# Substitutions in a minibinder against cysteine dioxygenase

The target is cysteine dioxygenase from Alistipes.

Target sequence: MKKTTLADNLPECSAAAAGFGDFFSGLLETTAAKTIDDALGQQIRAYVLGWLQTHPLTAFDDYSDTAYRRTYLGRCPATGWEAIVMSWKNGNRTSIHAHPQFAGYHIADGTFRLEIFEPAAGGAARLTESAVVEGPCAFFAVGAPGRFDNHIHRITCLSDTGHSLHVYSDDALRGEVYREE

Starting binder: MDYAGYKLKKVYPSPGGWFAVSMKDKNGNIVQLQFSKEEMKKFYEEHKDWVKKYLGEKVEELEELLK

Predicted structure:
Amino acid sequence: MKKTTLADNLPECSAAAAGFGDFFSGLLETTAAKTIDDALGQQIRAYVLGWLQTHPLTAFDDYSDTAYRRTYLGRCPATGWEAIVMSWKNGNRTSIHAHPQFAGYHIADGTFRLEIFEPAAGGAARLTESAVVEGPCAFFAVGAPGRFDNHIHRITCLSDTGHSLHVYSDDALRGEVYREE
Amino acid sequence: MDYAGYKLKKVYPSPGGWFAVSMKDKNGNIVQLQFSKEEMKKFYEEHKDWVKKYLGEKVEELEELLK
Repeated sequence: MKKTTLADNLPECSAAAAGFGDFFSGLLETTAAKTIDDALGQQIRAYVLGWLQTHPLTAFDDYSDTAYRRTYLGRCPATGWEAIVMSWKNGNRTSIHAHPQFAGYHIADGTFRLEIFEPAAGGAARLTESAVVEGPCAFFAVGAPGRFDNHIHRITCLSDTGHSLHVYSDDALRGEVYREE
Repeated sequence: MDYAGYKLKKVYPSPGGWFAVSMKDKNGNIVQLQFSKEEMKKFYEEHKDWVKKYLGEKVEELEELLK
């Protein structure tokens, strides 16, 4: 099979989305030369929640009927850090998937079902926790460096619409995907 | 949804047999949708002319992956 755009695993980045031009620069300053640990996670959480107090995400209102919509705020190839706004319509649901070392989820508005899984045999994952949350709220997970099997979850939008801002330490699309046991 | 005014940039496979559809929206932002294989089949069938417009010859590779 010839290599094509279908084999390119890395999306282009844009810092200009919806007036968020300075957001990503501030994120990179927050993360610069720091160990990825809980203390950094708290700093990222505070930075993003502070930004969202004056920059609501409701302007990201071009929803998709078939899948939640990801709009890139920025991506740094040198460090791997990326930030993405997700726009959700009722019933939009992710795969059951894992993450790079850092994953932060900042729900600006809407009601969501959050499901947490553990790995099971044969590429499956077993549900271990389920909760319904309403924004604004935020949480993060810190896992092992150099891996894409950290923190397995699935997110479902339960409100009419919803918005979240996600921060990852590497390309989140490389996260392992599981079937439900 | 009607993707008039959107520009399809890439369609590529991602882990677990999923697909990512990368595009530019009407404002020029980089936007992405993620589909299971079955969802990608439905998306392609529903928006076939739009996908073919931007993928051209590469549409054959997509169709092979969706078999």

Every structure here, like every gain or loss, is a computational estimate rather than a measurement.

## 1. What does E39->M do in the binder's first helix?

Prediction: It is computed to be unfavorable. Methionine replaces a negative charge with a flexible, nonpolar chain. Neither this design nor the start has a reliable position on the target, so contacts cannot explain the loss.

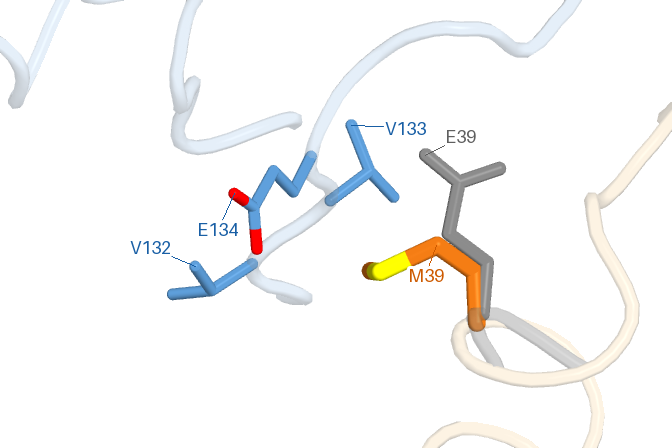
E39->M near target V132, V133 and E134, with the old binder overlaid on the new pose (old side chain gray, new orange, target blue). Dashes in these pictures mark polar contacts in a single prediction; the discussion ignores those that don't recur across predictions.

## 2. How does I30->T fare in the binder's third strand?

Prediction: The design is less likely to bind, by the model. Threonine keeps isoleucine's branching but is smaller and more polar. Placement remains uncertain, leaving the cause open.

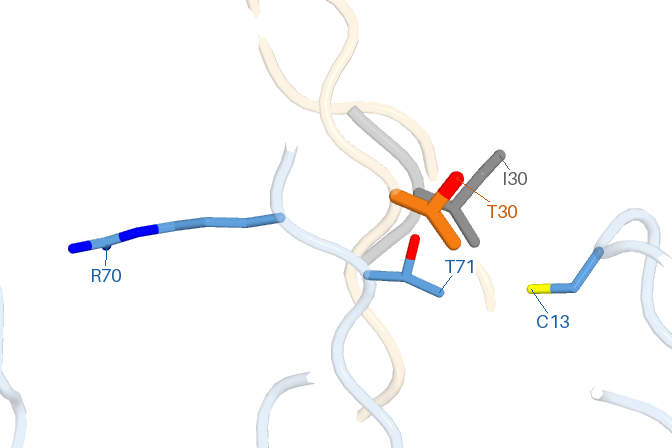
I30->T near target C13, R70 and T71, with the old binder overlaid on the new pose.

## 3. What about D25->P in the binder's second strand?

Prediction: This is a predicted loss, and the start remains the working design. Proline lacks a backbone NH and may disturb the strand, though there is no dependable interface to inspect.

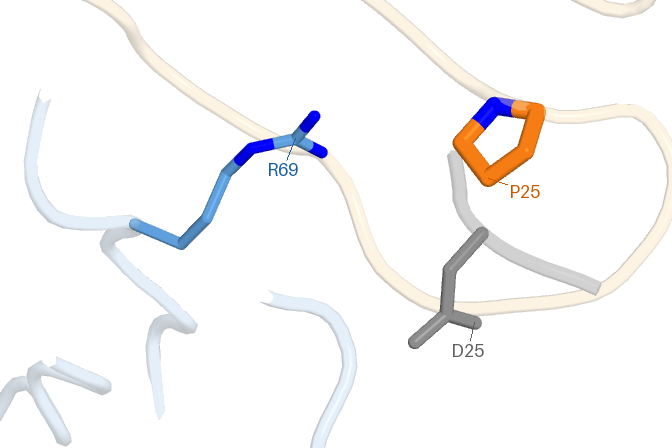
D25->P beside target R69.

## 4. What follows from S14->I in the binder's first strand?

Prediction: It is predicted to stabilize the complex greatly. The binder now takes a defined position, with I14 grazing target L173. A nonpolar, strand-favoring side chain plausibly suits this spot better than serine, although so light a contact hardly explains the whole gain. This becomes the working design.

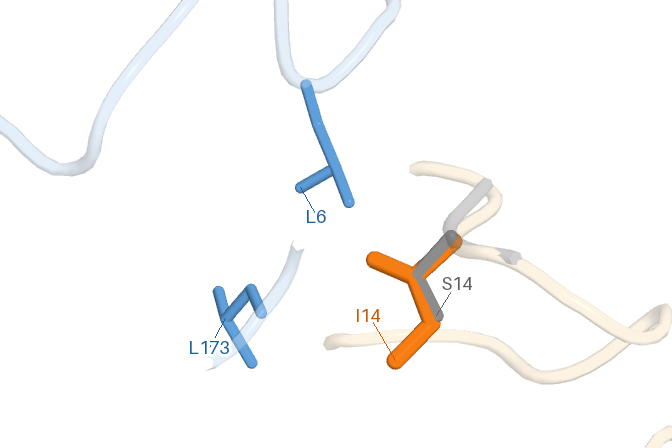
S14->I near target L6 and L173.

## 5. How does Q34->V affect the binder's third strand?

Prediction: It is computed to be favorable and is carried forward. Q34 hydrogen-bonds to target Y68 and rests against target R70 and L173; valine only brushes these and target A67.

Elsewhere, binder P15 gains contact with target G175, and binder Q32 gains a hydrogen bond to target Y72. Binder Y12 and Q32 lose packing against target L173, as does binder M1 against target S64. The benefit may come from this reseating or from valine's preference for strands.

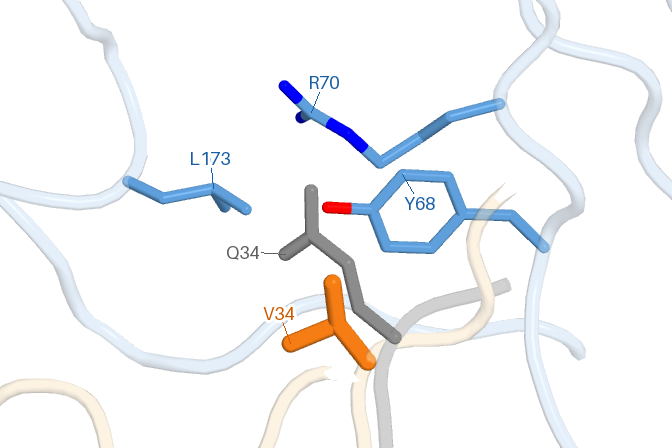
Q34->V beside target Y68, R70 and L173.

## 6. What does K10->I + S22->W + V34->Y do across the binder's strands?

Prediction: The combination is predicted to be severely damaging. The original side chains make glancing contacts: K10 with target T4, T5 and N9, S22 with target L6, and V34 around target Y68. Afterward, the binder cannot be placed reliably. The large aromatics may crowd the interface, but no substitution is isolated.

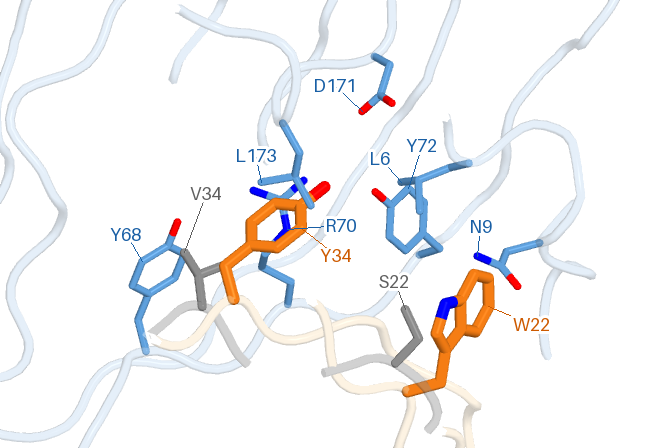
V34->Y and S22->W, overlaid on the earlier pose, near target L6, Y68, R70, Y72 and L173.

## 7. And K10->H + Y12->N + F35->Y?

Prediction: Binding is far less likely, by the model. In the binder's first strand, position 10 loses its light contacts, and position 12 no longer brushes target T4, L6 and L173. Binder Y35 keeps phenylalanine's packing against target A67 but not T66. Binder L33 also loses target A67, and binder E39 loses target T66. These small losses may add up.

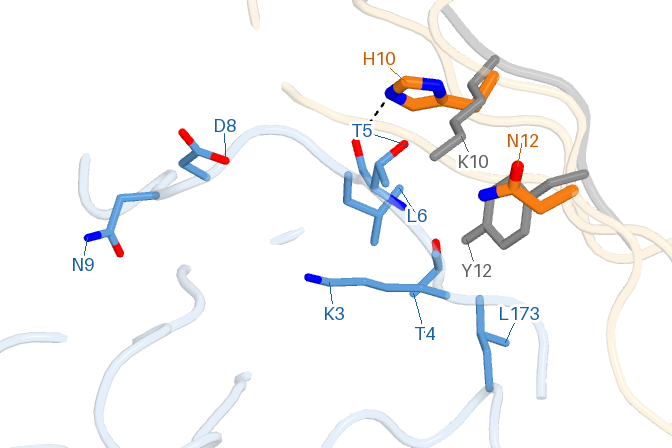
K10->H and Y12->N near target T4, T5, L6, N9 and L173.

## 8. What does F35->Q do alone?

Prediction: It is predicted to destabilize the complex sharply. F35, in the binder's third strand, lies against target loop residues T66 and A67; with glutamine, no convincing arrangement remains. The ring probably covers their methyl groups better than a polar amide can.

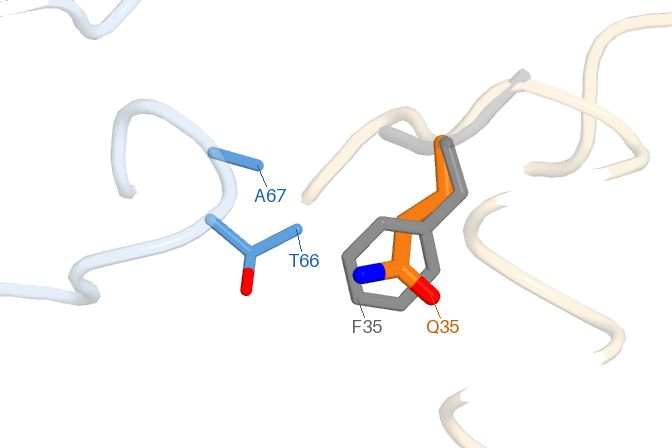
F35->Q, overlaid on the earlier pose, beside target T66 and A67.

## 9. How does L33->K fare on the same strand?

Prediction: A large predicted loss follows. Binder L33 nestles against target A67 and R69, whereas the lysine design has no trustworthy placement. Bringing a positive charge beside that arginine is a plausible cause.

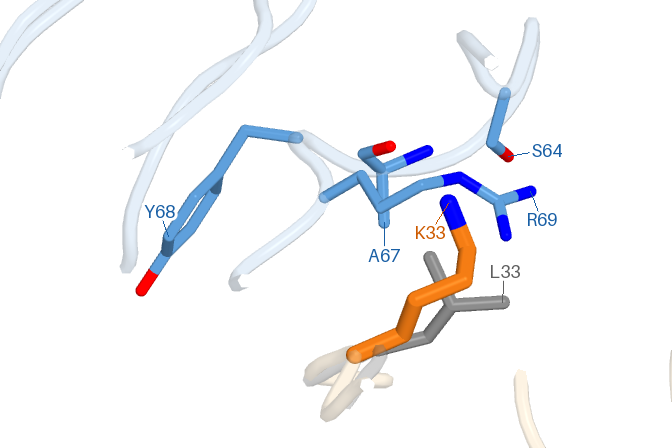
L33->K, overlaid on the earlier pose, near target S64, A67, Y68 and R69.

## 10. What about K24->E in the binder's second strand?

Prediction: It is computed to be highly unfavorable. K24 has no persistent target contact, yet reversing its charge leaves the binder's position unresolved. Contacts do not explain this; altered overall charge or folding might.

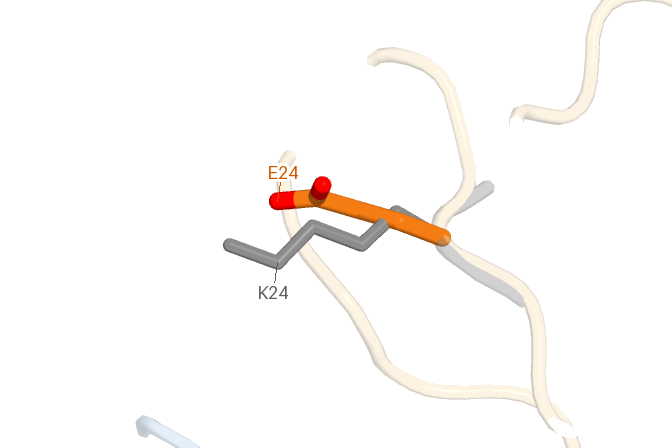
K24->E, overlaid on the earlier pose, with no target residue close enough to draw.

## 11. What comes of N29->D + I30->E + V31->L?

Prediction: Together they are predicted to be very damaging. In the working design, this stretch follows a target strand. N29 meets target T71, V31 meets target R69 and T71, and I30 packs against target P11 and Y72, sharing a backbone hydrogen bond with the latter. The new design has no reliable placement. Acidic side chains may be costly to bury here, though individual effects cannot be separated.

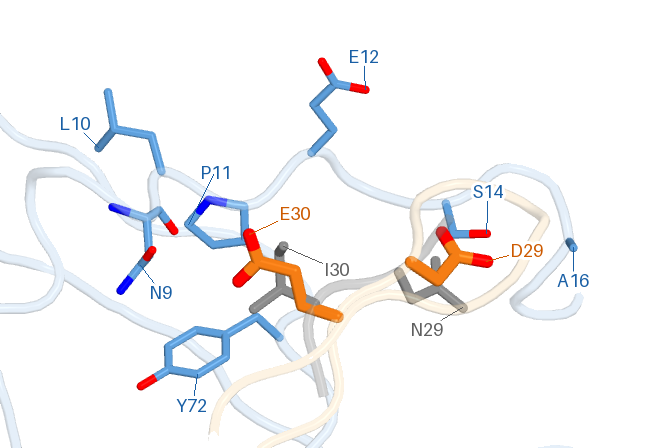
I30->E and N29->D, overlaid on the earlier pose, near target P11, E12 and Y72.

## 12. What comes of G5->K + I30->L + E39->M?

Prediction: The combination is predicted to be advantageous and becomes the working design. Binder L30 preserves isoleucine's packing and backbone bond. K5, in a binder loop, has no lasting target contact, and M39 only skims target T66 and A67, where glutamate packs against T66.

Binder M1 gains packing against target Y63 and S64, and binder Y6 against target D62. Meanwhile, Y6 loses its hydrogen bond to target R69, and binder F35 loses target T66. The new loop contacts may explain the gain, but no single substitution earns the credit; E39->M alone is a predicted loss in the starting binder.

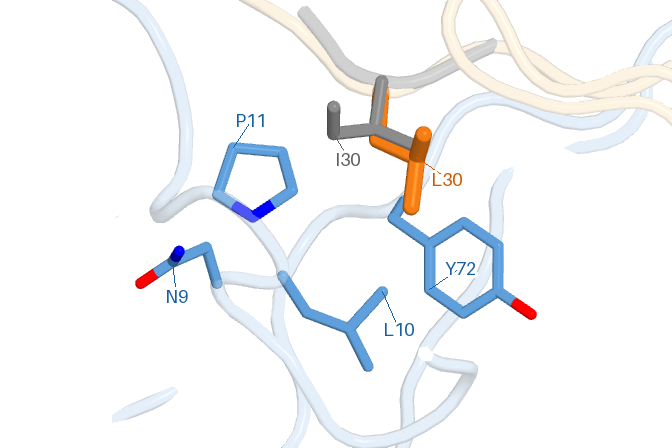
I30->L near target N9, L10, P11 and Y72.

## 13. How does M1->V + Y6->R + P15->I fare?

Prediction: The design is much less likely to bind, by the model. All three original binder residues touch the target: M1 at Y63 and S64, Y6 through packing and a hydrogen bond at D62, and P15 at R174 and G175. Placement becomes uncertain, perhaps because separate anchoring patches change together.

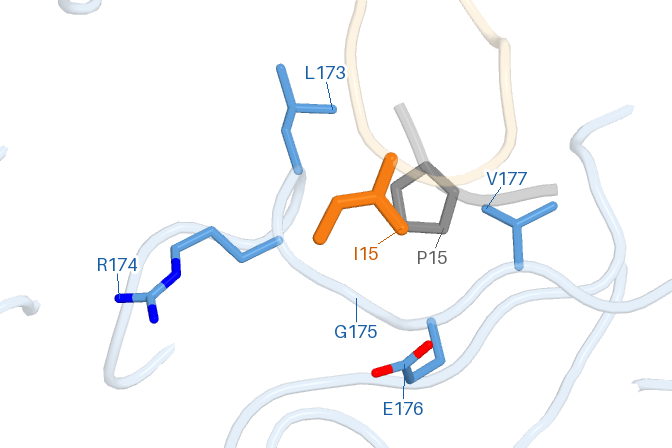
P15->I near target L173, R174, G175, E176 and V177.

## 14. And M1->Q + L30->K + F35->D?

Prediction: This is computed to be strongly unfavorable. Polar or charged groups replace the nonpolar side chains that cover target Y63 and S64, P11 and Y72, and A67, respectively. No dependable complex emerges, plausibly because the replacements are harder to remove from water.

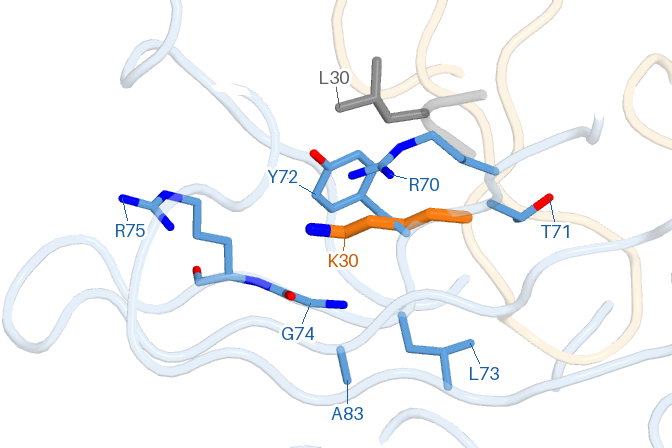
L30->K, overlaid on the earlier pose, near target R70, T71, Y72 and L73.

## 15. What does F35->D do by itself?

Prediction: The predicted loss is large. Aspartate still reaches target A67, as phenylalanine does, and binder Y6 regains its hydrogen bond to target R69. Contacts alone therefore miss the cause. As with glutamine, losing the broad nonpolar ring seems the likely cost.

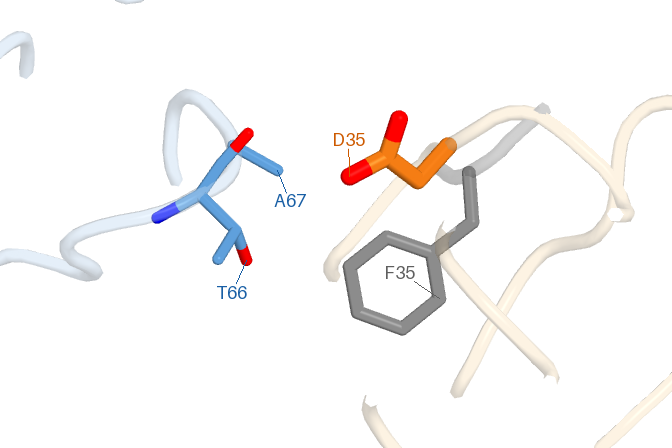
F35->D beside target T66 and A67.

## 16. How does Y6->A affect the binder's opening loop?

Prediction: It is predicted to destabilize the complex. Alanine loses tyrosine's hydrogen bond and packing with target D62. Binder M1 also leaves target Y63 and S64, and binder Q32 loses a hydrogen bond to target R70. A new salt bridge between binder D25 and target R69 apparently fails to compensate.

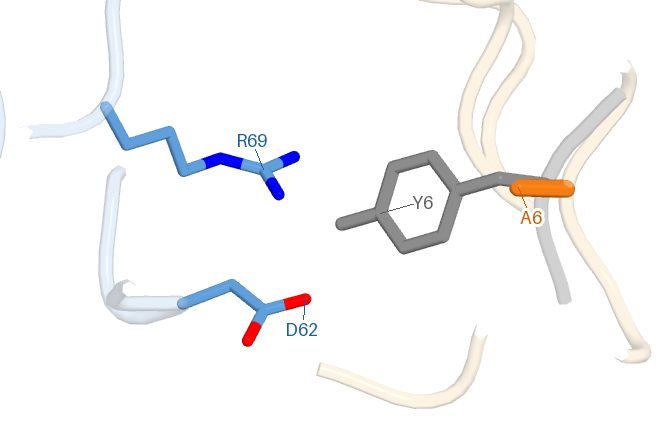
Y6->A near target D62 and R69.

## 17. What follows from A20->L + M39->L + K58->L?

Prediction: The set is predicted to be heavily damaging. In the binder's second strand, L20 turns alanine's faint contact with target L173 into packing. L58, in the second helix, newly reaches target T5, while L39 grazes target T66 but no longer A67.

Binder M1 gains target D62 and binder P15 gains target V177. However, P15 loses target R174 and G175, and binder I14 loses target L173. Added bulk may be displacing more useful contacts.

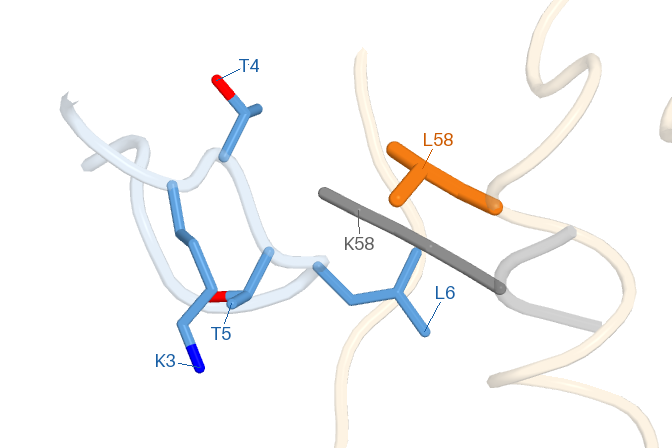
K58->L near target K3, T4, T5 and L6.

## 18. What does V31->M do in the binder's third strand?

Prediction: It is computed to be unfavorable. Both side chains lie against target R69, so contacts offer no explanation. Valine's compact, branched shape may support the strand better than flexible methionine.

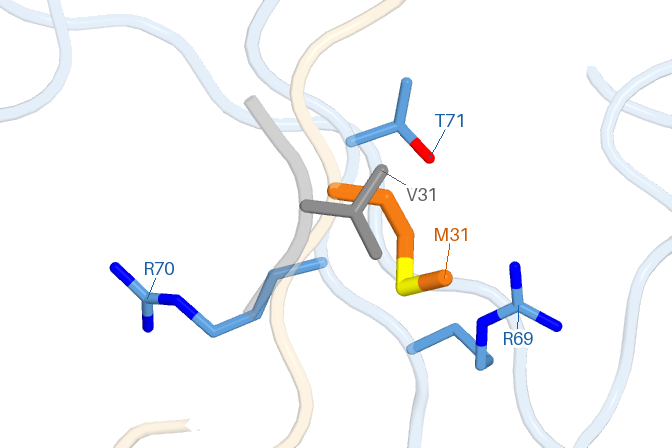
V31->M beside target R69, R70 and T71.

## What does this target want from a binder?

Design 12 ranks best and is far more likely to bind than the start, by the model. It carries G5->K + S14->I + I30->L + Q34->V + E39->M.

Final binder: MDYAKYKLKKVYPIPGGWFAVSMKDKNGNLVQLVFSKEMMKKFYEEHKDWVKKYLGEKVEELEELLK

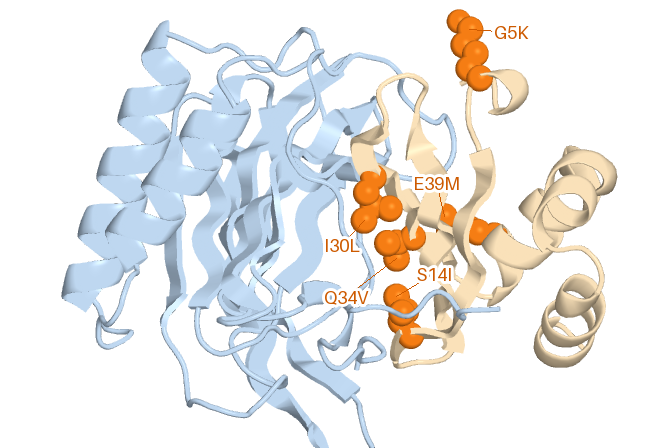
The final complex, with the target pale blue, the binder pale orange and side chains that differ from the start as orange spheres.

The predictions favor a binder strand paired with the target's, with backbone hydrogen bonds from binder L30 to target Y72 and binder Q32 to target R70. Q32 also makes side-chain hydrogen bonds with both. Around it they favor nonpolar binder residues: leucine or isoleucine at 30, valine at 31 and 34, leucine at 33 against target R69, and phenylalanine at 35 against target A67.

Beyond that strand, they favor nonpolar I14 against target L173 and Y6, with its ring and hydroxyl, against target D62. Binder M1, Y12 and P15 add packing but are changed only in combinations, and binder W18, against target S95, is untested.

The predictions disfavor glutamine or aspartate at binder position 35, lysine at 33, glutamate at 24 and trimming Y6 to alanine. Combinations that add bulk at 20, or at 22 and 34, also fare poorly, so a light contact need not mean there is room to fill.